# Substitutions in a minibinder against a bacterial response regulator

Target response regulator: MILAIVDDMIFRGKVEEAAKQMGTPLTIAADAEAALRPGQGWSRVLIDLNLSGGDVVAMIRRLREAHPDVPVVGYCSHVQQNLKTQALEAGCTTVLPRSAFVQQLPELLSVETPPNIPE

Starting 73-residue binder: SESPEEILRRARRFVRRGRRRPISFEEAFELGDSLADLMELFARRGDVRRLAIAINLHQAIGRLIEEQRRRQQ

Modelled complex:
């Protein structure tokens, strides 16, 4: 099961449309609370680093602690280099610019395809 | 490249047309990216008025996307 943590209405629609076209089961959440419950099994987590309600860096740390082997792919604006650095330090596997994230959605929503290496 | 005013104008036209006709998801997503960049720019500059305009357009496009997805199911 892929978890997408996105509260932005446009980006959520983009992820949902891609998953629908691929037939990929997807869970959408506005924050990481569902992913932090015991017994959740995620194959990959996608997270908008610009979530409007909380400290996304702290969420990533807790998510990494709860799911140490699950790839966590964050995305943000290409100009947000400080946020990118903080997310990688918190435990994101990969941080992509929004344009690259969109281009790689088919691969990111595939159950067996690893994410592309960030530039 | 497009100026902030050109992006806002294009987004307004897109929203107006999308109320009457099906939208292109590709164009909606591209406008969403452009508007997100503008919201960051206007926030850094303290341009509260244009920030509010960009936020409202972003939300309107989001509603169009959700409505069209419902209709296609």
């Amino acid at each position: 099961m892929i978890l997408a943590i996105v509260d932005d209405m446009i980006f959520r629609g983009k992820v949902e449309e891609a998953a629908k076209q691929m037939g990929t089961p997807l869970t959408i959440a506005a924050d990481a609370e569902a992913a932090l419950r015991p017994g959740q099994g995620w194959s990959r987590v996608l997270i908008d680093l610009n979530l409007s309600g909380g400290d996304v860096v702290a969420m990533i740390r807790r998510l990494r602690e709860a799911h140490p082997d699950v790839p966590v792919v964050g995305y943000c604006s290409h100009v947000q280099q400080n946020l990118k650095t903080q997310a990688l330090e918190a435990g994101c596997t990969t941080v992509l610019p929004r344009s690259a994230f969109v281009q790689q959605l088919p691969e990111l929503l595939s159950v067996e395809t690893p994410p592309n290496i960030p530039e | 490249s497009e100026s902030p005013e050109e992006i806002l104008r294009r987004a307004r036209r897109f929203v107006r047309r999308g109320r009457r006709r099906p939208i292109s998801f590709e164009e909606a997503f591209e406008l969403g990216d452009s508007l997100a960049d503008l919201m960051e720019l206007f926030a850094r500059r303290g341009d509260v008025r244009r920030l509010a305009i960009a936020i409202n357009l972003h939300q309107a496009i989001g509603r169009l996307i959700e409505e069209q997805r419902r209709r296609q199911q």

The binder's second and third helices lie against a target helix bearing hydrophobic Met9 and Ile10, small Gly13, and charged Arg12, Lys14, Glu16 and Glu17. The second helix also reaches target Ser77, in a loop. All structures and binding effects here are computed, not measured.

## 1. Position 36

Binder Ala36, in helix 2, grazes target Arg98. True or false: histidine in place of Ala36 changes predicted binding very little.

False; predicted binding improves, and this variant becomes the baseline, the best design so far and the starting point for further substitutions. His36 rests against Arg98, probably because its ring spans a gap that a methyl group cannot.

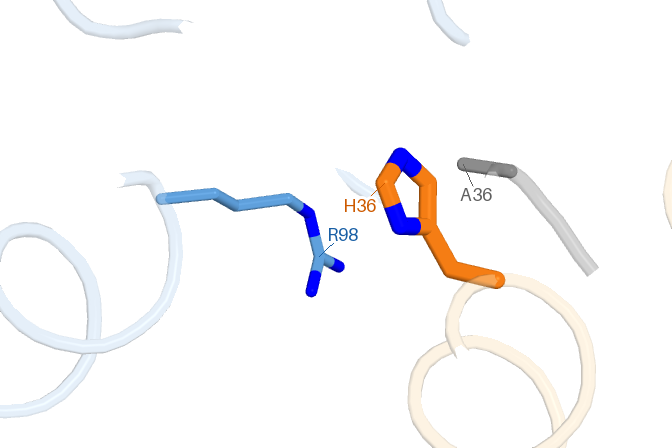
Histidine in place of Ala36 beside target Arg98, with the old side chain gray, the new one orange and target residues blue. Here and below, any dashes link polar atoms that lie close in one sampled model; the text follows the consensus of the predictions, so the two can differ.

## 2. Positions 25 and 65

Binder Phe25 (helix 2) touches target Glu17, and Ile65 (helix 3) touches target Ile10. Is leucine in place of Phe25, with glutamate in place of Ile65, predicted to be deleterious to binding?

Yes, severely; the baseline stays. No reliable bound arrangement emerges. Burying a charge against Ile10 may be costly, but the two effects are not separated.

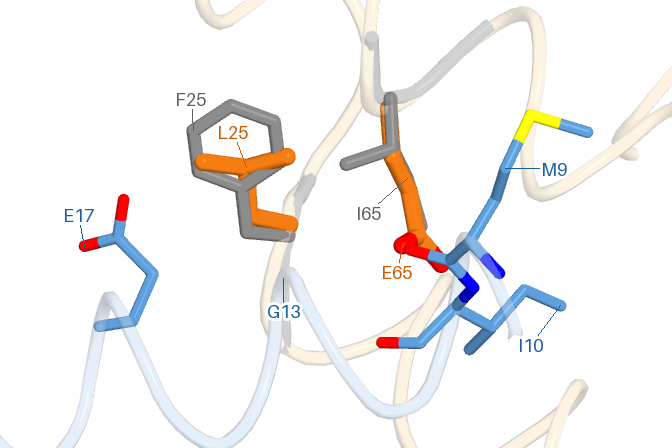
Leu25 and Glu65, overlaid on the baseline pose, near target Met9, Ile10, Gly13 and Glu17.

## 3. Position 29

Binder Phe29, in helix 2, covers target Gly13, Lys14 and Glu17. Is the variant with histidine in place of Phe29 predicted to bind more tightly?

No, far less tightly, so it is dropped. Its placement becomes uncertain, suggesting that this patch needs a larger, less polar ring.

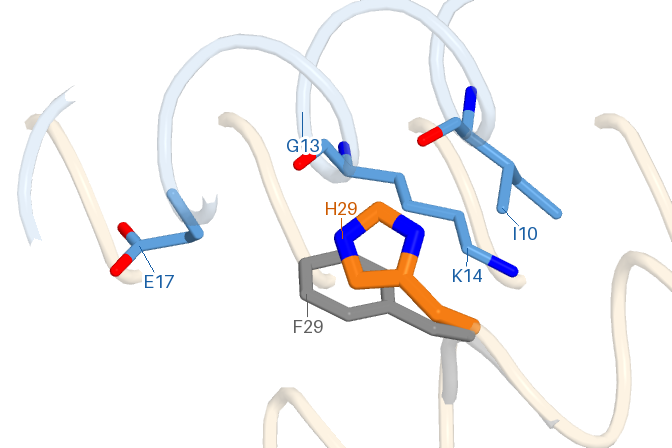
His29, overlaid on the baseline pose, near target Ile10, Gly13, Lys14 and Glu17.

## 4. Positions 33, 39 and 63

In helix 2, binder Asp33 forms a salt bridge with target Lys14, while Met39 has no lasting contact. Arg63, in helix 3, brushes target Met9. Do glutamate, isoleucine and phenylalanine in their respective places make the modelled association less stable?

No, it becomes more stable, and all three carry forward. Glu33 pairs with target Arg98, Phe63 packs against Met9, and Ile39 stays disengaged. Longer acidic reach and added hydrophobic contact could both contribute.

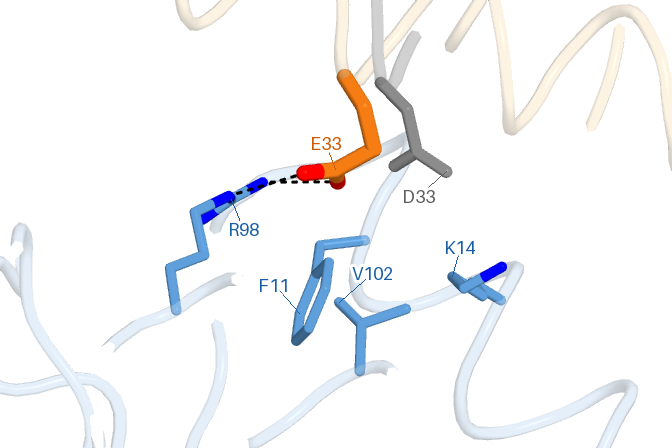
Glutamate in place of Asp33, near target Phe11, Lys14, Arg98 and Val102.

## 5. Positions 63, 66 and 69

In helix 3, binder Phe63 and Glu66 touch target Met9. Glu66 also pairs with target Arg12, and Arg69 with target Glu16 and Glu17. True or false: glutamine in place of Phe63, aspartate in place of Glu66 and leucine in place of Arg69 change predicted binding very little.

False; it deteriorates, and the baseline holds. Gln63 still touches Met9, Asp66 keeps only its salt bridge, and Leu69 merely skims the target. Losing Arg69's charge pairing is one plausible cause.

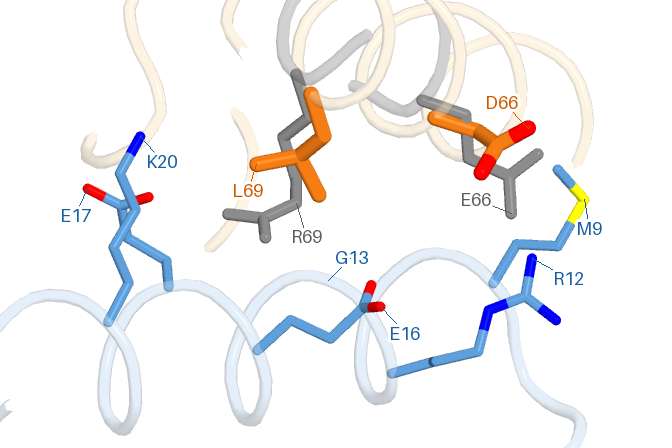
Asp66 and Leu69 near target Met9, Arg12, Glu16 and Glu17.

## 6. Position 6

Binder Glu6, in helix 1, has no persistent target contact. Is glutamine in place of Glu6 predicted to be deleterious to binding?

No, it is about neutral and is not kept. Gln6 also stays clear of the target, which likely explains the indifference.

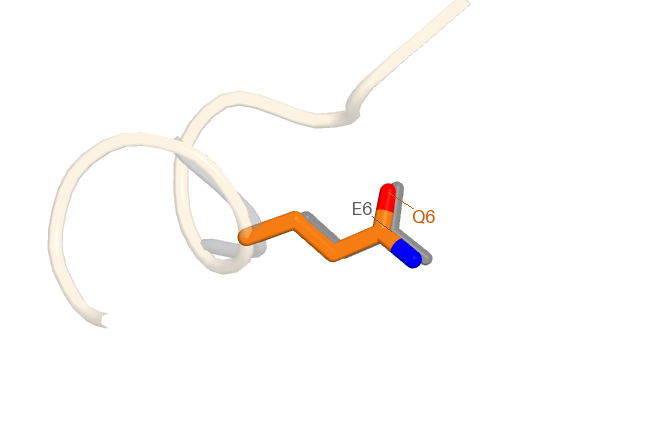
Glutamine in place of Glu6, with no target residue close enough to draw.

## 7. Positions 33 and 69

Binder Glu33 pairs with target Arg98, and Arg69 with target Glu16 and Glu17. With aspartate in place of Glu33 and asparagine in place of Arg69, is tighter binding expected?

No, much weaker binding is predicted, and neither is kept. Asp33 bridges to target Lys14 and Arg98, but Asn69 loses contact, probably being too short and lacking the charge to engage the acids.

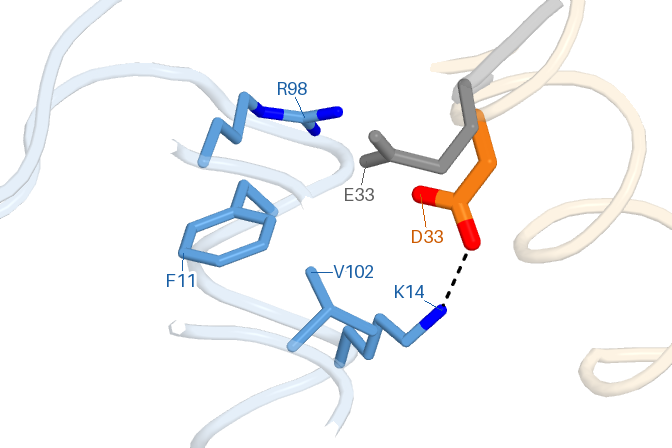
Aspartate in place of Glu33, near target Phe11, Lys14, Arg98 and Val102.

## 8. Positions 29 and 58

Binder Phe29 covers target Gly13, Lys14 and Glu17, while His58, in helix 3, touches target Ile10. Do aspartate in place of Phe29 and methionine in place of His58 destabilize the modelled association?

Yes, greatly; the baseline stands. The variant cannot be placed reliably. Losing Phe29 is the likelier cause, given variant 3, though Met58 is not tested alone.

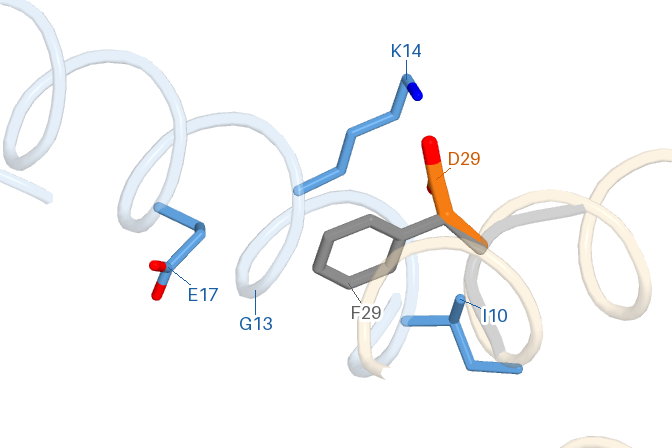
Asp29, overlaid on the baseline pose, near target Ile10, Gly13, Lys14 and Glu17.

## 9. Positions 5 and 58

Binder Glu5, in helix 1, lies outside the interface, and His58 touches target Ile10. True or false: aspartate in place of Glu5 and lysine in place of His58 change predicted binding very little.

False; it improves, and both join the baseline. Asp5 stays disengaged, while Lys58 forms a salt bridge with target Asp8, the likelier source of the gain. Binder Phe29 shifts from target Gly13 and Glu17 to Phe11 and Val102. Binder Glu33 also gains Phe11, and Phe25 leaves Glu17.

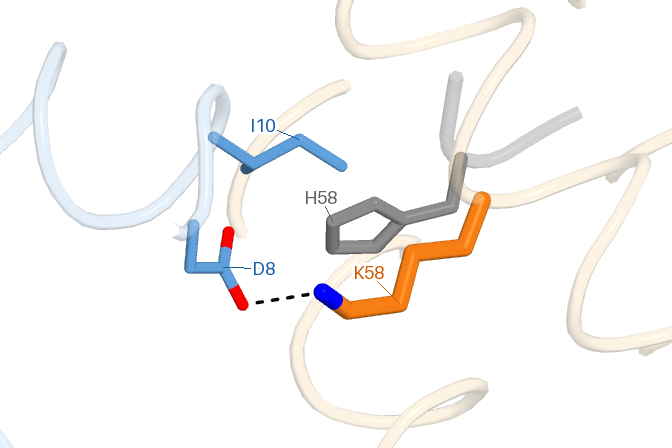
Lysine in place of His58, near target Asp8 and Ile10.

## 10. Positions 33 and 40

Binder Glu33 engages target Phe11 and Arg98, and Glu40, in helix 2, hydrogen-bonds to target Ser77. Is arginine in place of Glu33, with aspartate in place of Glu40, predicted to be deleterious?

Yes, strongly, and both are discarded. No dependable complex emerges. Arg33 may repel Arg98, and Asp40 may fall short of Ser77.

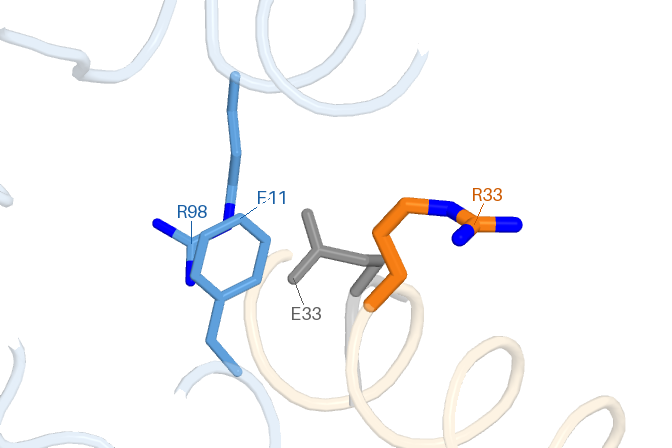
Arginine in place of Glu33, near target Phe11 and Arg98.

## 11. Position 33

Binder Glu33 lies against target Phe11 and pairs with Arg98. Is the variant with only aspartate in place of Glu33 predicted to bind more tightly?

No, less tightly; Glu33 stays. Asp33 bridges to both Lys14 and Arg98 of the target but loses Phe11, and binder Phe29 leaves target Phe11 and Val102. The packing that glutamate's extra methylene permits seems worth more than another salt bridge.

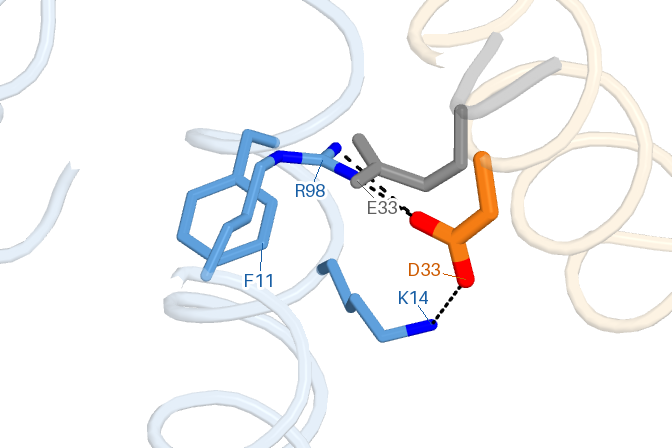
Aspartate in place of Glu33, near target Phe11, Lys14 and Arg98.

## 12. Position 25

Binder Phe25 currently has no consistent target contact. Does leucine in place of Phe25 make the modelled association less stable?

Yes, far less stable; Phe25 remains. Leu25 touches target Glu17, binder Phe29 leaves target Phe11 and Val102, and binder Glu40 loses its hydrogen bond. Phe25's own contacts do not explain this; its ring may help position helix 2.

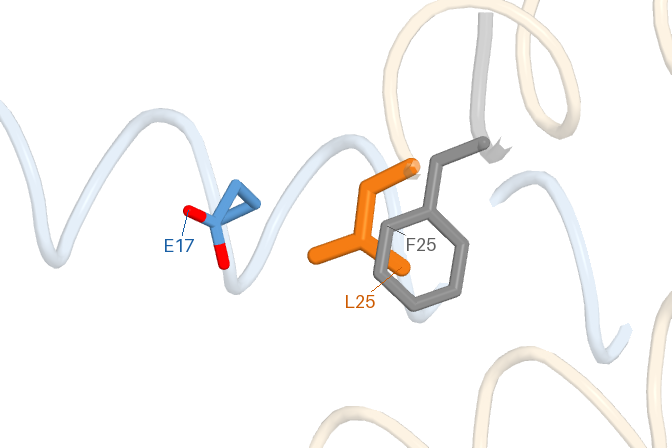
Leucine in place of Phe25, near target Glu17.

## 13. Position 32

Binder Gly32, in helix 2, just reaches target Ile10. True or false: isoleucine in place of Gly32 changes predicted binding very little.

False; it deteriorates sharply, and glycine stays. No convincing bound position is found, perhaps because a branched side chain has no room here.

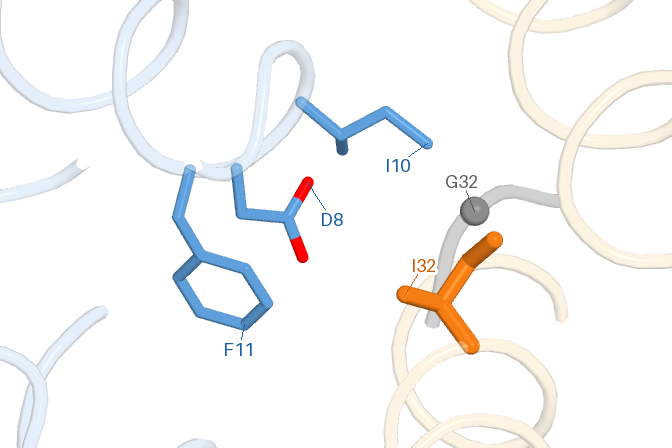
Isoleucine in place of Gly32, near target Asp8, Ile10 and Phe11.

## 14. Positions 33, 36 and 66

Binder Glu33 and His36 engage target Arg98, and Glu66 engages target Met9 and Arg12. Are aspartate, phenylalanine and arginine in their respective places predicted to be deleterious?

Yes, highly; none is kept. Phe36 still packs against Arg98, but Asp33 again loses target Phe11, Arg66 forfeits the Arg12 bridge, and binder Phe63 leaves Met9. The charge reversal probably compounds the cost of Asp33.

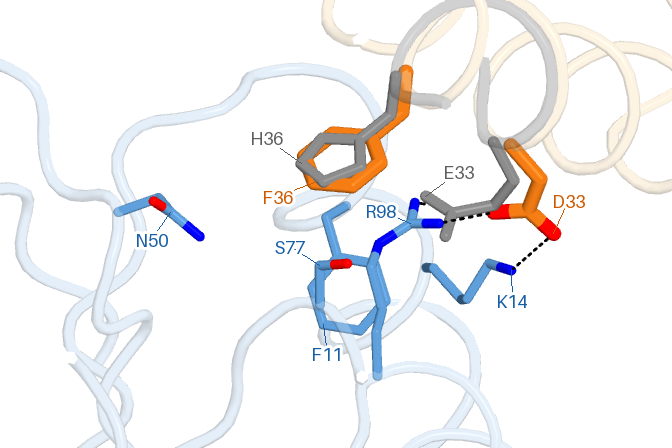
Asp33 and Phe36 near target Phe11, Lys14, Asn50, Ser77 and Arg98.

## 15. Positions 36, 40 and 58

Binder His36, Glu40 and Lys58 contact target Arg98, Ser77 and Asp8, respectively. Is the variant with phenylalanine, threonine and arginine in their places predicted to bind more tightly?

Yes, more tightly, and it becomes the baseline. Phe36 lies against Arg98, while Thr40 gives up Ser77 and grazes target Val79. Arg58 keeps the Asp8 bridge and, like binder Phe29, gains target Ile10. Added packing may outweigh Arg58's closeness to the similarly charged Arg98, but no single substitution can be credited.

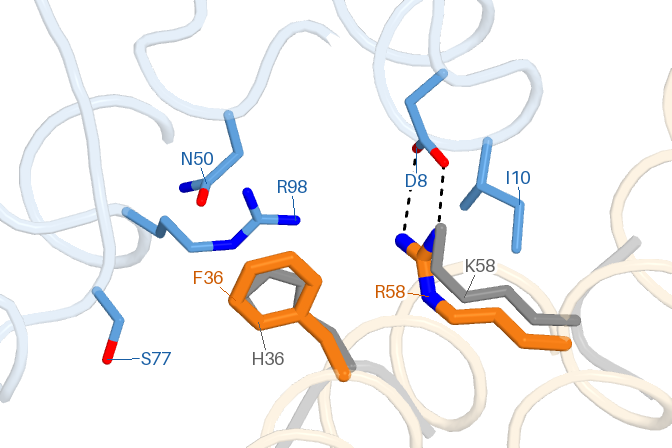
Phe36 and Arg58 near target Asp8, Ile10, Asn50, Ser77 and Arg98.

## 16. Positions 25, 33 and 65

Binder Phe25 now touches target Gly13 and Lys14, Glu33 engages target Phe11 and Arg98, and Ile65 touches target Ile10. Do leucine, aspartate and valine in their respective places destabilize the modelled association?

Yes, greatly; the baseline holds. Leu25 and Val65 make only glancing contacts, Asp33 turns to Lys14, and binder Phe29 leaves target Ile10, Phe11 and Val102. These conservative substitutions all shrink side chains, apparently loosening the fit.

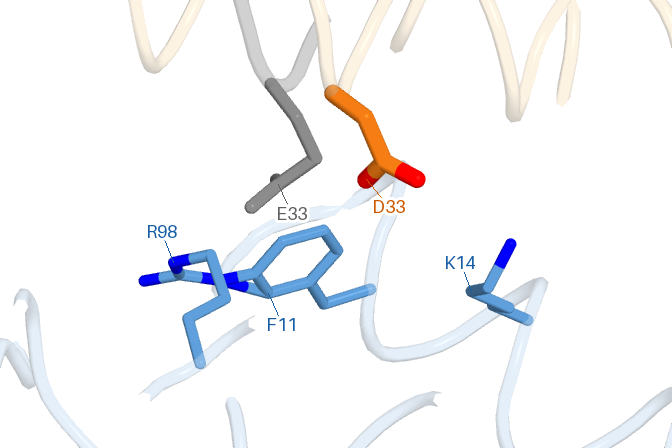
Aspartate in place of Glu33, near target Phe11, Lys14 and Arg98.

## 17. Positions 36 and 44

Binder Phe36 rests against target Arg98, and Arg44, also in helix 2, brushes target Val79. True or false: glutamate in place of Phe36 and phenylalanine in place of Arg44 change predicted binding very little.

False; it deteriorates steeply, and both are dropped. Glu36 touches Arg98 without forming a salt bridge, and Phe44 makes no lasting contact. Losing the ring at 36 may matter, though the contacts hardly explain so large a decline.

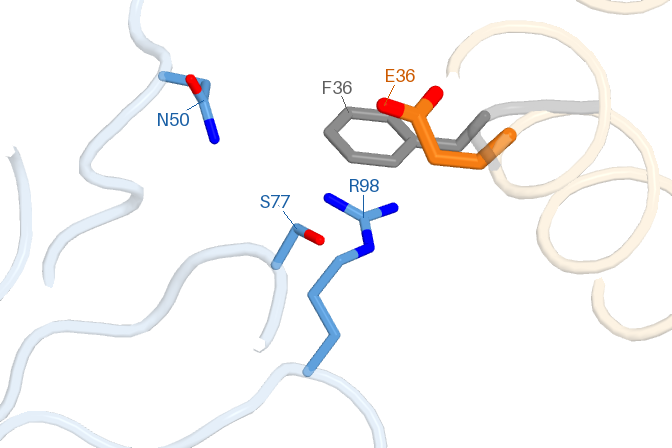
Glutamate in place of Phe36, near target Asn50, Ser77 and Arg98.

## What this target wants

Variant 15 is the best overall, with a confidently modelled interface and far better predicted binding than the start.

Its sequence: SESPDEILRRARRFVRRGRRRPISFEEAFELGESLFDLITLFARRGDVRRLAIAINLRQAIGFLIEEQRRRQQ

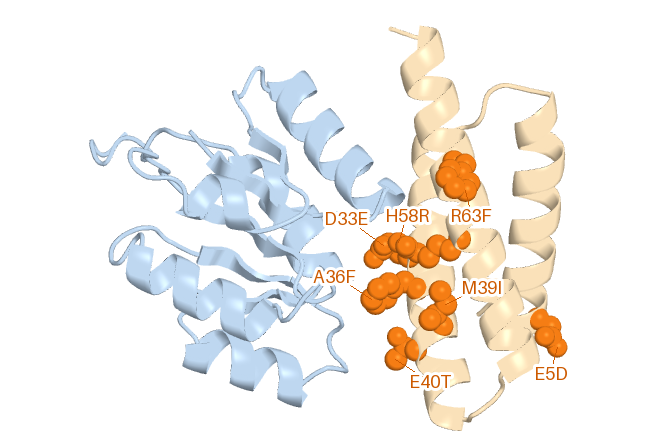
The final complex, with the target pale blue, the binder pale orange and side chains that differ from the start as orange spheres.

In binder helix 2, the predictions favor phenylalanine at 25, over target Gly13 and Lys14, and at 29, against target Ile10, Phe11, Lys14 and Val102. They also favor glycine at 32, with glutamate at 33 and a ring at 36 to engage target Arg98.

In helix 3, they favor a long positive side chain at 58 for target Asp8, an acid at 66 for target Arg12, and arginine at 69 for target Glu16. Hydrophobic residues at 61, 63 and 65 cover target Met9 and Ile10. These helix 3 preferences rest on modelled contacts and combined substitutions, so they are less certain.

The predictions disfavor bulk at 32, polar replacements at 29, and even the mild-looking leucine at 25 or aspartate at 33. Variants that reverse the charge at 33 or 66, or remove it at 69, also fare poorly.